The target was an EAL domain-containing protein from Escherichia coli.

Target sequence: MKHEFISTDRLSLALSNGEFEPYIQPIVSASDLRLLGVELLVRWHIPTGEIIPPAYFINHADSAGLLSPLTVKILNRTVDRLSEIKAMLPCDFRMAVNVTP

Starting nanobody, numbered sequentially rather than by an antibody scheme: QVQLQESGGGLVQAGGSLRLSCTASGRTFSIYYMGWFRQAPGKEREFVATVEWSGGSTDYADSVKGRFTISRDNAKNTVYLQMNSLKPEDTAVYYCAALTLGGSIFEKAKIYWGQGTQVTVSS

Here is the predicted structure of the unmutated complex.
């Protein structure tokens, strides 16, 4: 975070406004570079254009009781998108969820 | 983004062979799979074959196993579909597809499609 304070009210508003977006990072085998799956991540897209990684807000969201509704929202959006691309995904494709403090 | 250009379609008699090519351009470093789908008139688009871009692992629809072979040339950003023992039911528009991953799921986890190339197998 820049020098600005993140309040519980600001996080709740961000959740209501859909400012948290799911991101994926490919997981590849170190030995043969094969794609094993993806890790699900979250980023906070501030209306001014700034993109904030979870290290700056996830502990506060957890303390505020917002972690569960945040996780559900990003999972639902992710499942919808993955269903659109599943035709090209291998049957053993896996997703690791990383929204914990 | 990623642009895909197919070539190699045409008219062939049953039992014959064709080789399709598809070249990717643009931001190709984010491609993790390439493959082929096909759509016959009045039918839904169906999966034909895929290849994993780095590891080379392949997968095929049951209807084409043993007759079709997908391969890749990473240096040319090109995927090929060798189609042997062609049947009239293989008649379709064949679409090249590329799957990208990474980053925002709304912008980066998607399938790109080519314009399609017609394959017609006459009896």

All structures and changes in binding described here came from a computational model that scored predicted interfaces, and none was measured.

## Variant 1: Ile105Gly and Ala109Pro

The binder substitutions Ile105Gly and Ala109Pro, both in CDR3, scored below the starting design, which served as the parent. Ile105 had packed against target Pro22, Thr78 and Arg81, with backbone hydrogen bonds to Pro22 and Arg81, while the backbone of Ala109 also bonded to Arg81. The variant could not be placed reliably, so its contacts were unknown. Glycine removes a hydrophobic side chain and proline restricts the backbone, and either could have unsettled the loop.

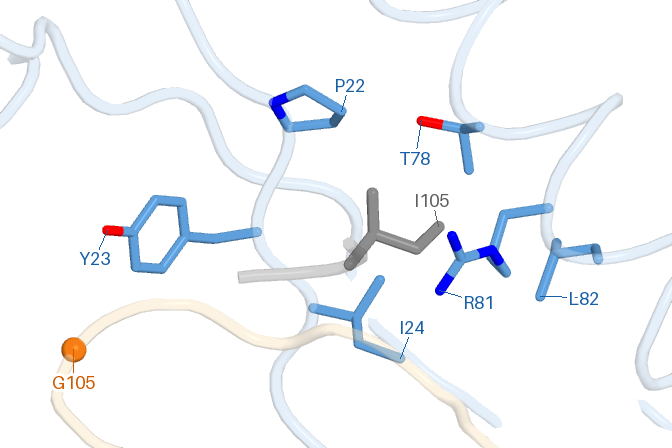
Ile105Gly overlaid on the parent's pose near target Pro22, Thr78 and Arg81, with the old side chain gray, the new one orange and target residues blue. Throughout, dashed lines are the polar contacts of just the one model drawn; a bond that most other predictions lack is treated as absent in the text.

## Variant 2: Tyr33Thr and Ala98Arg

Tyr33Thr in CDR1, combined with Ala98Arg in CDR3, ranked far worse than the parent. Tyr33 had rested on target Leu35 and Pro90, whereas Ala98 only grazed target Met88. No dependable complex emerged. Threonine may have been too short to replace the ring, and a long, charged arginine may have suited this nonpolar surface poorly.

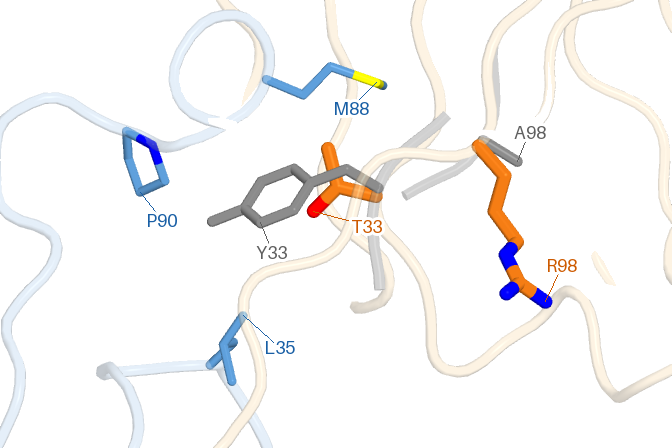
Tyr33Thr and Ala98Arg on the parent's pose, with target Leu35, Met88 and Pro90.

## Variant 3: Leu99Tyr and Leu101Thr

The CDR3 pair Leu99Tyr and Leu101Thr was predicted to be very harmful. Leu99 had lain against Ile85, Met88 and Leu89 of a helical segment of the target and the loop after it, and Leu101 against target Ile24 and Leu35. The new binding mode was uncertain. Both substitutions brought hydroxyl groups to hydrophobic contacts, one enlarging the side chain and the other shrinking it.

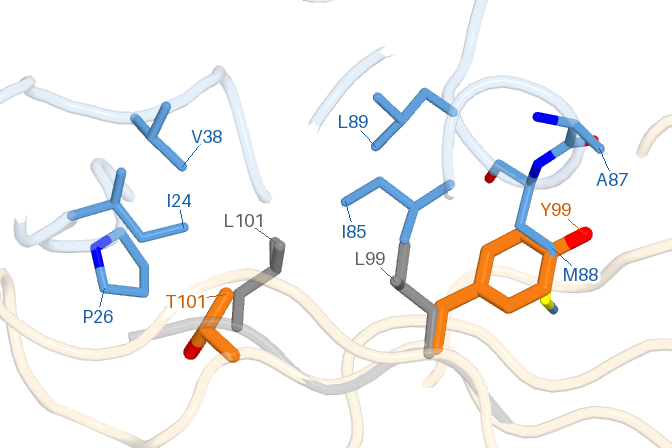
Leu99Tyr and Leu101Thr on the parent's pose, with target Ile24, Val38, Ile85, Met88 and Leu89.

## Variant 4: Leu101Lys and Gly102Leu

With Leu101Lys and Gly102Leu, the design was much inferior by the score. The parent's Leu101 had contacted target Ile24 and Leu35, and Gly102 had only brushed target Ile24 and Pro26. Burying a lysine charge among nonpolar residues is usually costly, but without a trustworthy pose this could not be separated from the added bulk at position 102.

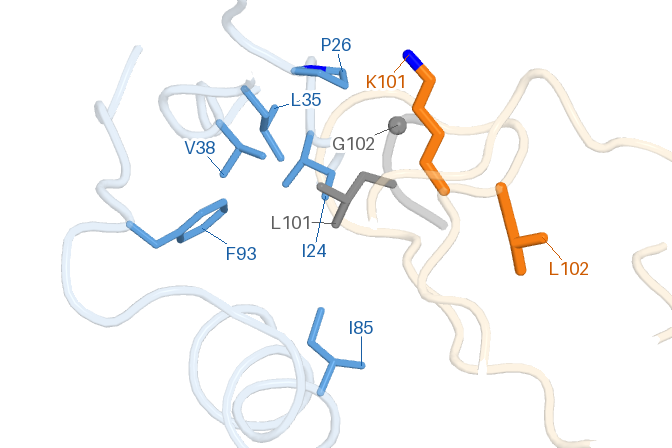
Leu101Lys and Gly102Leu on the parent's pose, with target Ile24, Pro26, Leu35 and Val38.

## Variant 5: Ile105Leu and Ile111Leu

Two conservative CDR3 substitutions, Ile105Leu and Ile111Leu, together ranked worse than the parent. Ile105 had sat between target Pro22, Thr78 and Arg81, and Ile111 had covered target Ile85 and Met88. The model settled on no clear arrangement. Because leucine matches isoleucine in size and differs in branching, side-chain shape probably mattered at one or both sites.

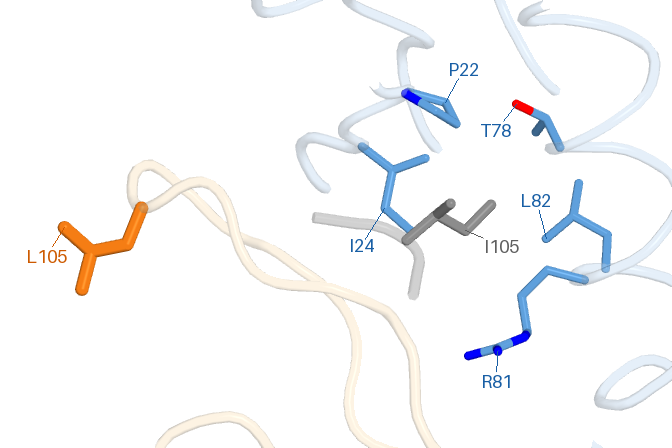
Ile105Leu on the parent's pose, with target Pro22, Thr78, Arg81 and Leu82.

## Variant 6: Leu99Asn and Lys110Arg

Leu99Asn with Lys110Arg scored far below the parent. Leu99 had filled the patch formed by target Ile85, Met88 and Leu89, while Lys110, also in CDR3, had scarcely reached target Arg81 and Ile85. The variant's contacts were unresolved. Placing a polar amide on that greasy patch seemed the likelier cause, since arginine preserved the charge of a peripheral residue.

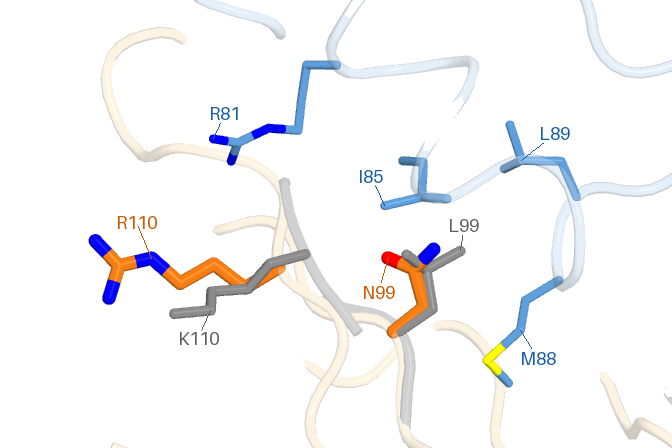
Leu99Asn and Lys110Arg on the parent's pose, with target Arg81, Ile85, Met88 and Leu89.

## Variant 7: Leu99Phe and Leu101Phe

Introducing Leu99Phe and Leu101Phe gave a much worse ranking. The leucines had packed on the target's Ile85, Met88 and Leu89 and on its Ile24 and Leu35, respectively, and the aromatic version yielded no reliable pose. Hydrophobicity alone was apparently insufficient, and at least one site may have lacked room for a rigid ring.

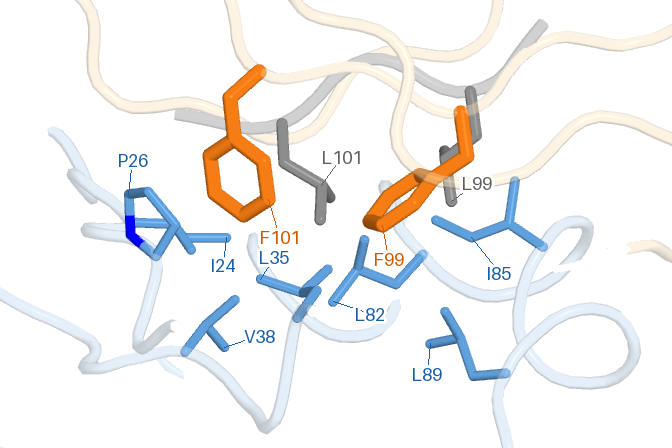
Leu99Phe and Leu101Phe with target Ile24, Leu35, Val38, Ile85 and Leu89.

## Variant 8: Glu52Asp and Ile105Gly

Glu52Asp in CDR2 and Ile105Gly were jointly predicted to be harmful. Glu52 had touched target Arg34 and Leu35 and hydrogen-bonded to the Leu35 backbone, which the shorter aspartate might not reach. Glycine again removed the side chain that met target Pro22, Thr78 and Arg81. The placement was too uncertain to confirm either explanation.

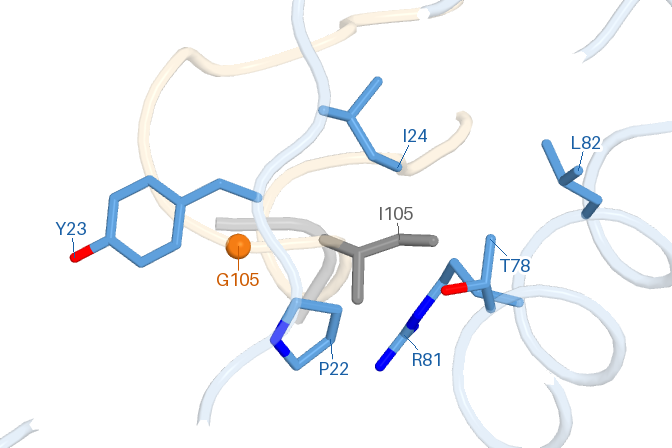
Ile105Gly with target Pro22, Thr78, Arg81 and Leu82.

## Variant 9: Gly102Tyr

The single substitution Gly102Tyr scored below the parent. Gly102 had made only marginal contact with target Ile24 and Pro26, and the tyrosine variant had no well-defined pose. The contacts did not explain the loss, although glycine's backbone freedom may have helped this version of CDR3.

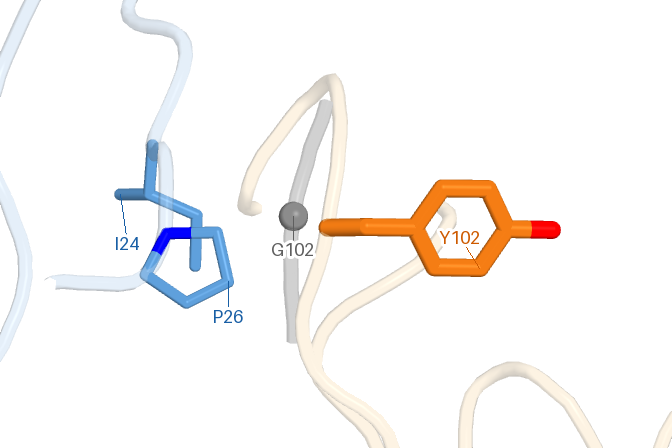
Gly102Tyr beside target Ile24 and Pro26.

## Variant 10: Thr50Phe and Gly102Tyr

Thr50Phe in CDR2, together with Gly102Tyr, was far inferior to the parent by the score. Thr50 had lain just within reach of target Met88, and Gly102 of target Ile24 and Pro26; the new contacts could not be established. The loss exceeded that from Gly102Tyr alone, suggesting that phenylalanine added a penalty, perhaps by crowding Met88.

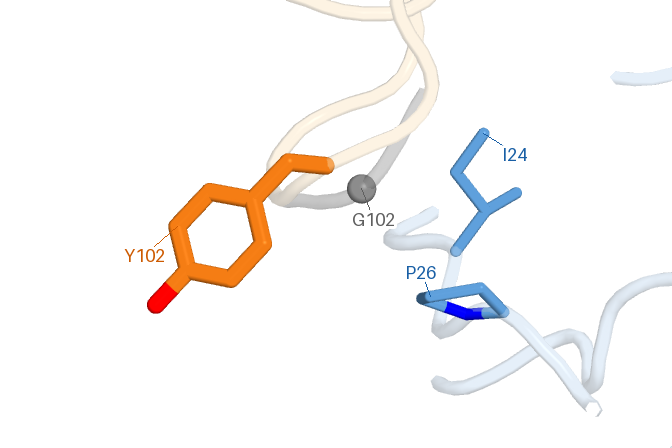
Gly102Tyr in the double variant, with target Ile24 and Pro26.

## Variant 11: Ser104Gly

Ser104Gly, alone in CDR3, ranked worse. Ser104 had hydrogen-bonded to target Glu21 and leaned on target Tyr23, and the glycine variant was not docked with confidence. Removing the side chain may have cost the Tyr23 packing and loosened the backbone between binder Gly103 and Ile105, which paired with target Ile24 and Pro22.

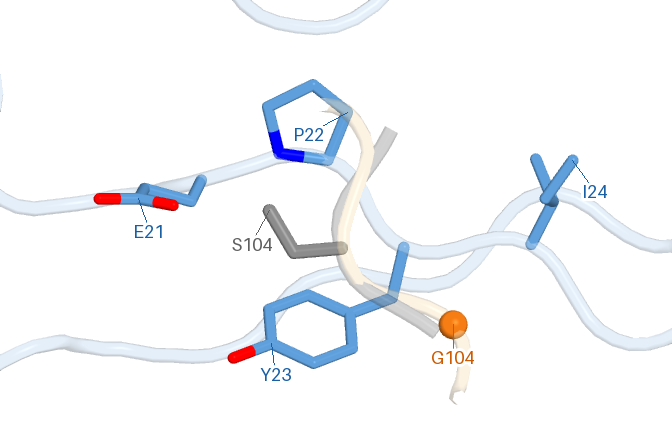
Ser104Gly on the parent's pose, with target Glu21 and Tyr23.

## Variant 12: Gly103Asn and Ile105Arg

The combination of Gly103Asn and Ile105Arg was predicted to be harmful. Gly103 and Ile105 had formed main-chain hydrogen bonds with Ile24 and Pro22 along a target strand. No convincing pose replaced that arrangement. Asparagine may have disturbed the close backbone approach, while arginine would have brought a positive charge to a largely nonpolar site beside target Arg81.

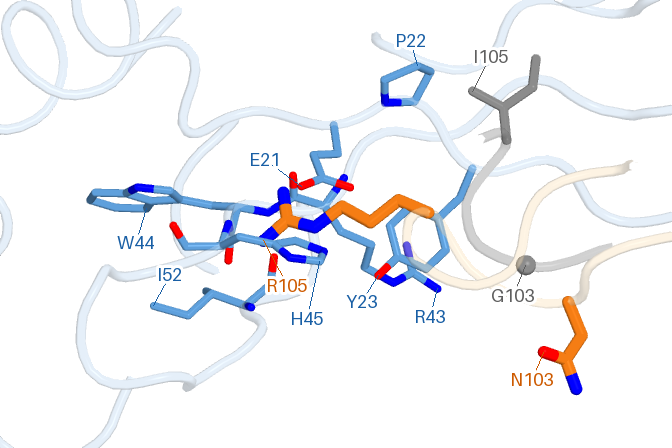
Gly103Asn and Ile105Arg on the parent's pose, with target Glu21, Pro22, Tyr23 and Trp44.

## Variant 13: Gly103Ile and Glu107Asp

Gly103Ile and Glu107Asp, both in CDR3, left the design scoring below its parent. Gly103 had paired with the backbone of target Ile24, whereas Glu107 had no persistent target contact. The variant's pose remained doubtful. A branched side chain at position 103 was the more plausible source of the loss, though it was not tested separately.

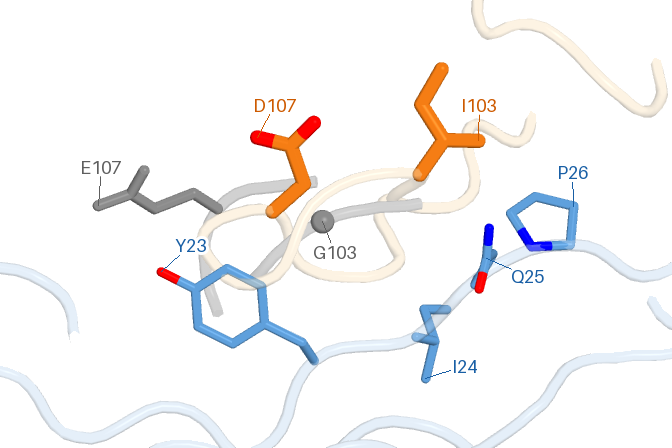
Gly103Ile and Glu107Asp on the parent's pose, with target Tyr23, Ile24, Gln25 and Pro26.

## Variant 14: Leu101His and Phe106Leu

A far worse ranking followed Leu101His and Phe106Leu. Leu101 had packed on target Ile24 and Leu35, and Phe106 on target Pro22 and Arg77, with a backbone hydrogen bond to target Arg81. The complex could not be modelled reliably. Histidine may have been too polar for the first site, and leucine offered less flat surface for the second.

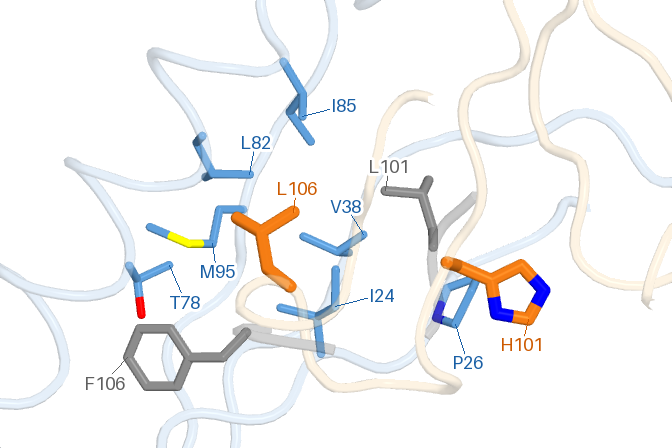
Leu101His and Phe106Leu on the parent's pose, with target Ile24, Val38, Thr78 and Leu82.

## Variant 15: Tyr32Val and Ala97Val

Tyr32Val in CDR1 and Ala97Val in CDR3 scored far below the parent. The Tyr32 ring had rested on target Pro26 and Leu35, and Ala97 on target Met88. With no credible new pose, the cause stayed open: valine may have been a poor replacement for a flat ring at 32, too bulky at 97, or both.

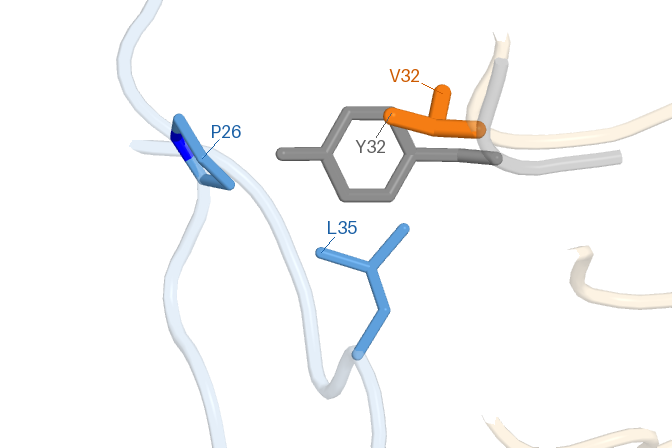
Tyr32Val with target Pro26 and Leu35.

## Variant 16: Leu99Tyr

On its own, Leu99Tyr was predicted to be very harmful. The leucine's fit against target Ile85, Met88 and Leu89 gave way to an undetermined pose. This substitution was therefore sufficient for a large loss like that of variant 3. Together with the phenylalanine and asparagine variants, it suggested a site suited to a medium-sized aliphatic side chain.

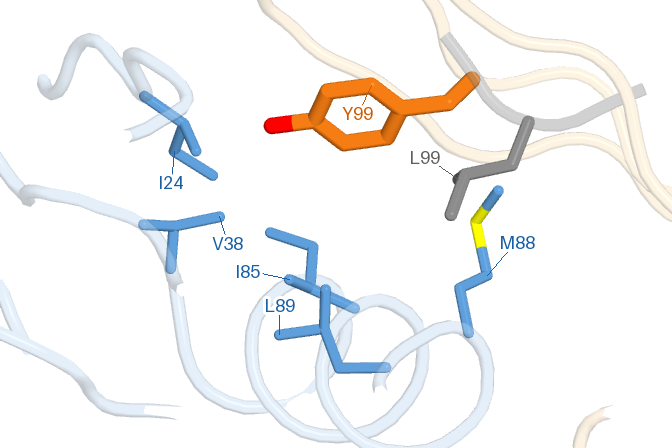
Leu99Tyr with target Ile85, Met88 and Leu89.

## Variant 17: Tyr32His

Tyr32His scored above the starting design and became the parent. Histidine kept the tyrosine's packing on target Pro26 and Leu35, so the visible changes lay elsewhere. Binder Tyr33 gained contact with target Leu89, Thr50 hydrogen-bonded to the backbone of target Met88, and Leu101 reached target Val38, while Glu52 lost its packing on target Arg34. The smaller ring may have let the binder settle differently while preserving a flat contact that valine could not offer.

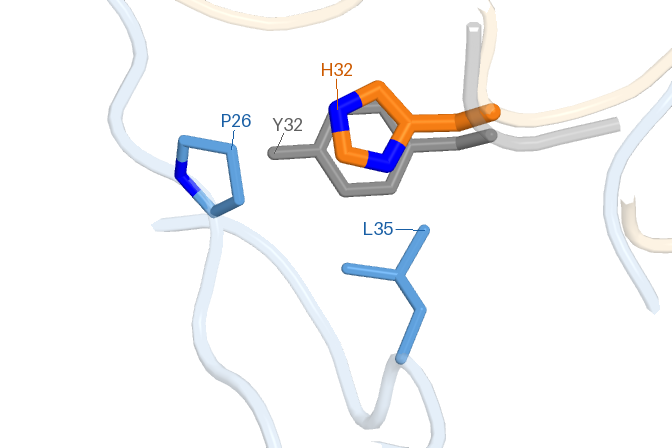
Tyr32His with target Pro26 and Leu35.

## Variant 18: Ser104Ala and Ile105Phe

Ser104Ala and Ile105Phe, added to the His32 parent, ranked better and were both carried forward. In that parent Ser104 had packed on target Tyr23 without bonding to Glu21, and alanine retained the packing. Phe105 kept the main-chain bond to target Pro22 and the isoleucine's contacts with target Pro22, Ile24, Thr78, Arg81 and Leu82, and extended to target Leu40. Its backbone bond to Arg81 was lost, but binder Ala109 gained one and Lys110 packed on Arg81. The ring probably filled the pocket between the target's strands and helix more completely, although neither substitution could be credited alone.

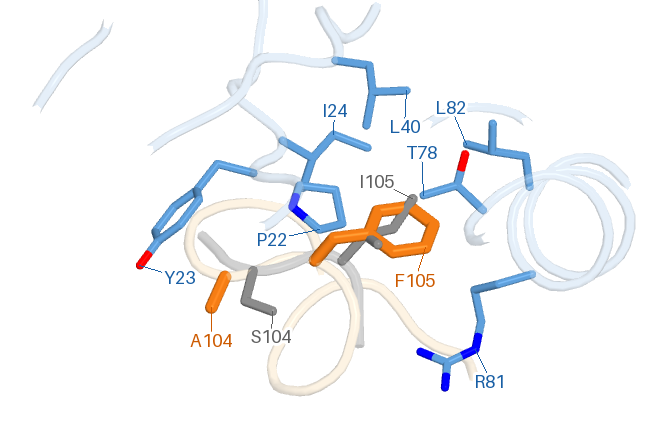
Ser104Ala and Ile105Phe with target Pro22, Tyr23, Ile24, Leu40, Thr78, Arg81 and Leu82.

## Variant 19: Gly102Tyr and Lys108Asn

Gly102Tyr with Lys108Asn, both in CDR3, was superior by the score to the variant 18 parent, and both were retained. Where glycine had skimmed target Ile24 and Pro26, tyrosine packed on target Gln25 and Pro26, and binder Phe105 additionally met target Tyr23. Neither lysine nor asparagine at 108 held a stable target contact. Since Gly102Tyr had scored below the starting design in variant 9, any benefit from the ring presumably depended on the intervening substitutions or on Lys108Asn.

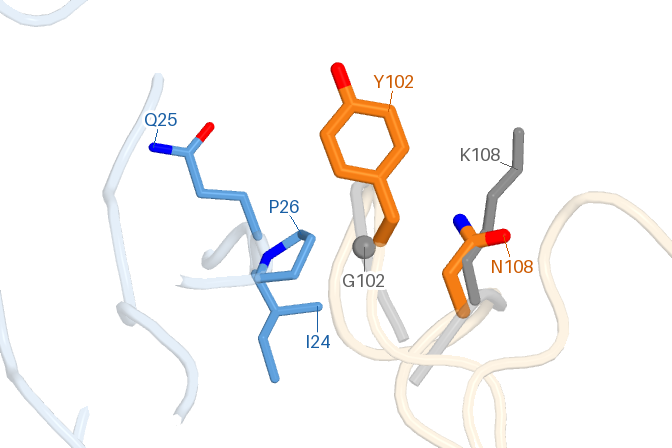
Gly102Tyr and Lys108Asn with target Ile24, Gln25 and Pro26.

## The final design and the target's preferences

Variant 19 was the best design overall, combining Tyr32His, Gly102Tyr, Ser104Ala, Ile105Phe and Lys108Asn. It ranked far better than the start, and its interface was predicted with confidence.

Final sequence: QVQLQESGGGLVQAGGSLRLSCTASGRTFSIHYMGWFRQAPGKEREFVATVEWSGGSTDYADSVKGRFTISRDNAKNTVYLQMNSLKPEDTAVYYCAALTLYGAFFENAKIYWGQGTQVTVSS

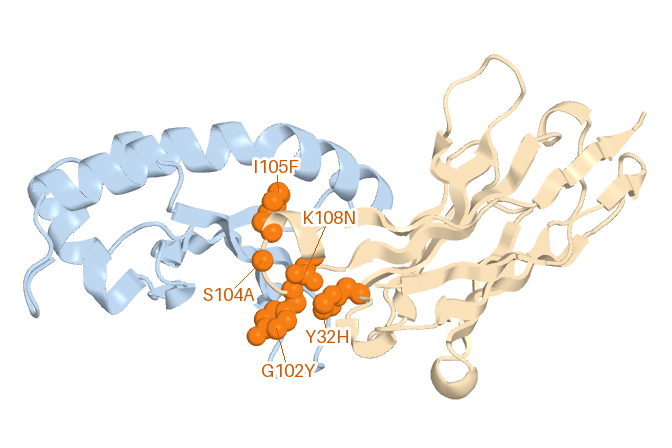
The whole final complex, with the target pale blue, the binder pale orange and side chains differing from the start as orange spheres.

The predictions favored a largely hydrophobic interface anchored by backbone pairing between binder positions 103 and 105 and target Ile24 and Pro22. The preferred CDR3 had glycine at 103, a small side chain at 104 against target Tyr23, and phenylalanine at 105 in the pocket lined by target Leu40, Thr78 and Leu82. Binder Phe106 covered target Pro22 and Arg77, and the backbones of 106 and 109 bonded to target Arg81. Tyrosine at 102 was favored only alongside the other final substitutions.

The target's Ile85, Met88 and Leu89 patch was best served by leucine at binder position 99, supported by Ala97, Ile111 and framework Phe37, while Leu101 met target Val38. Around target Leu35, the predictions favored rings at binder positions 32 and 33, histidine and tyrosine respectively, and Glu52, which finally formed a salt bridge with target Arg34.

The model most clearly disfavored tyrosine at 99 and glycine at 104, each tested alone. Paired substitutions also argued, less directly, against polar or aromatic replacements for either CDR3 leucine, any side chain at 103, glycine, leucine or arginine at 105, and added bulk at 50, 97 or 98 near target Met88.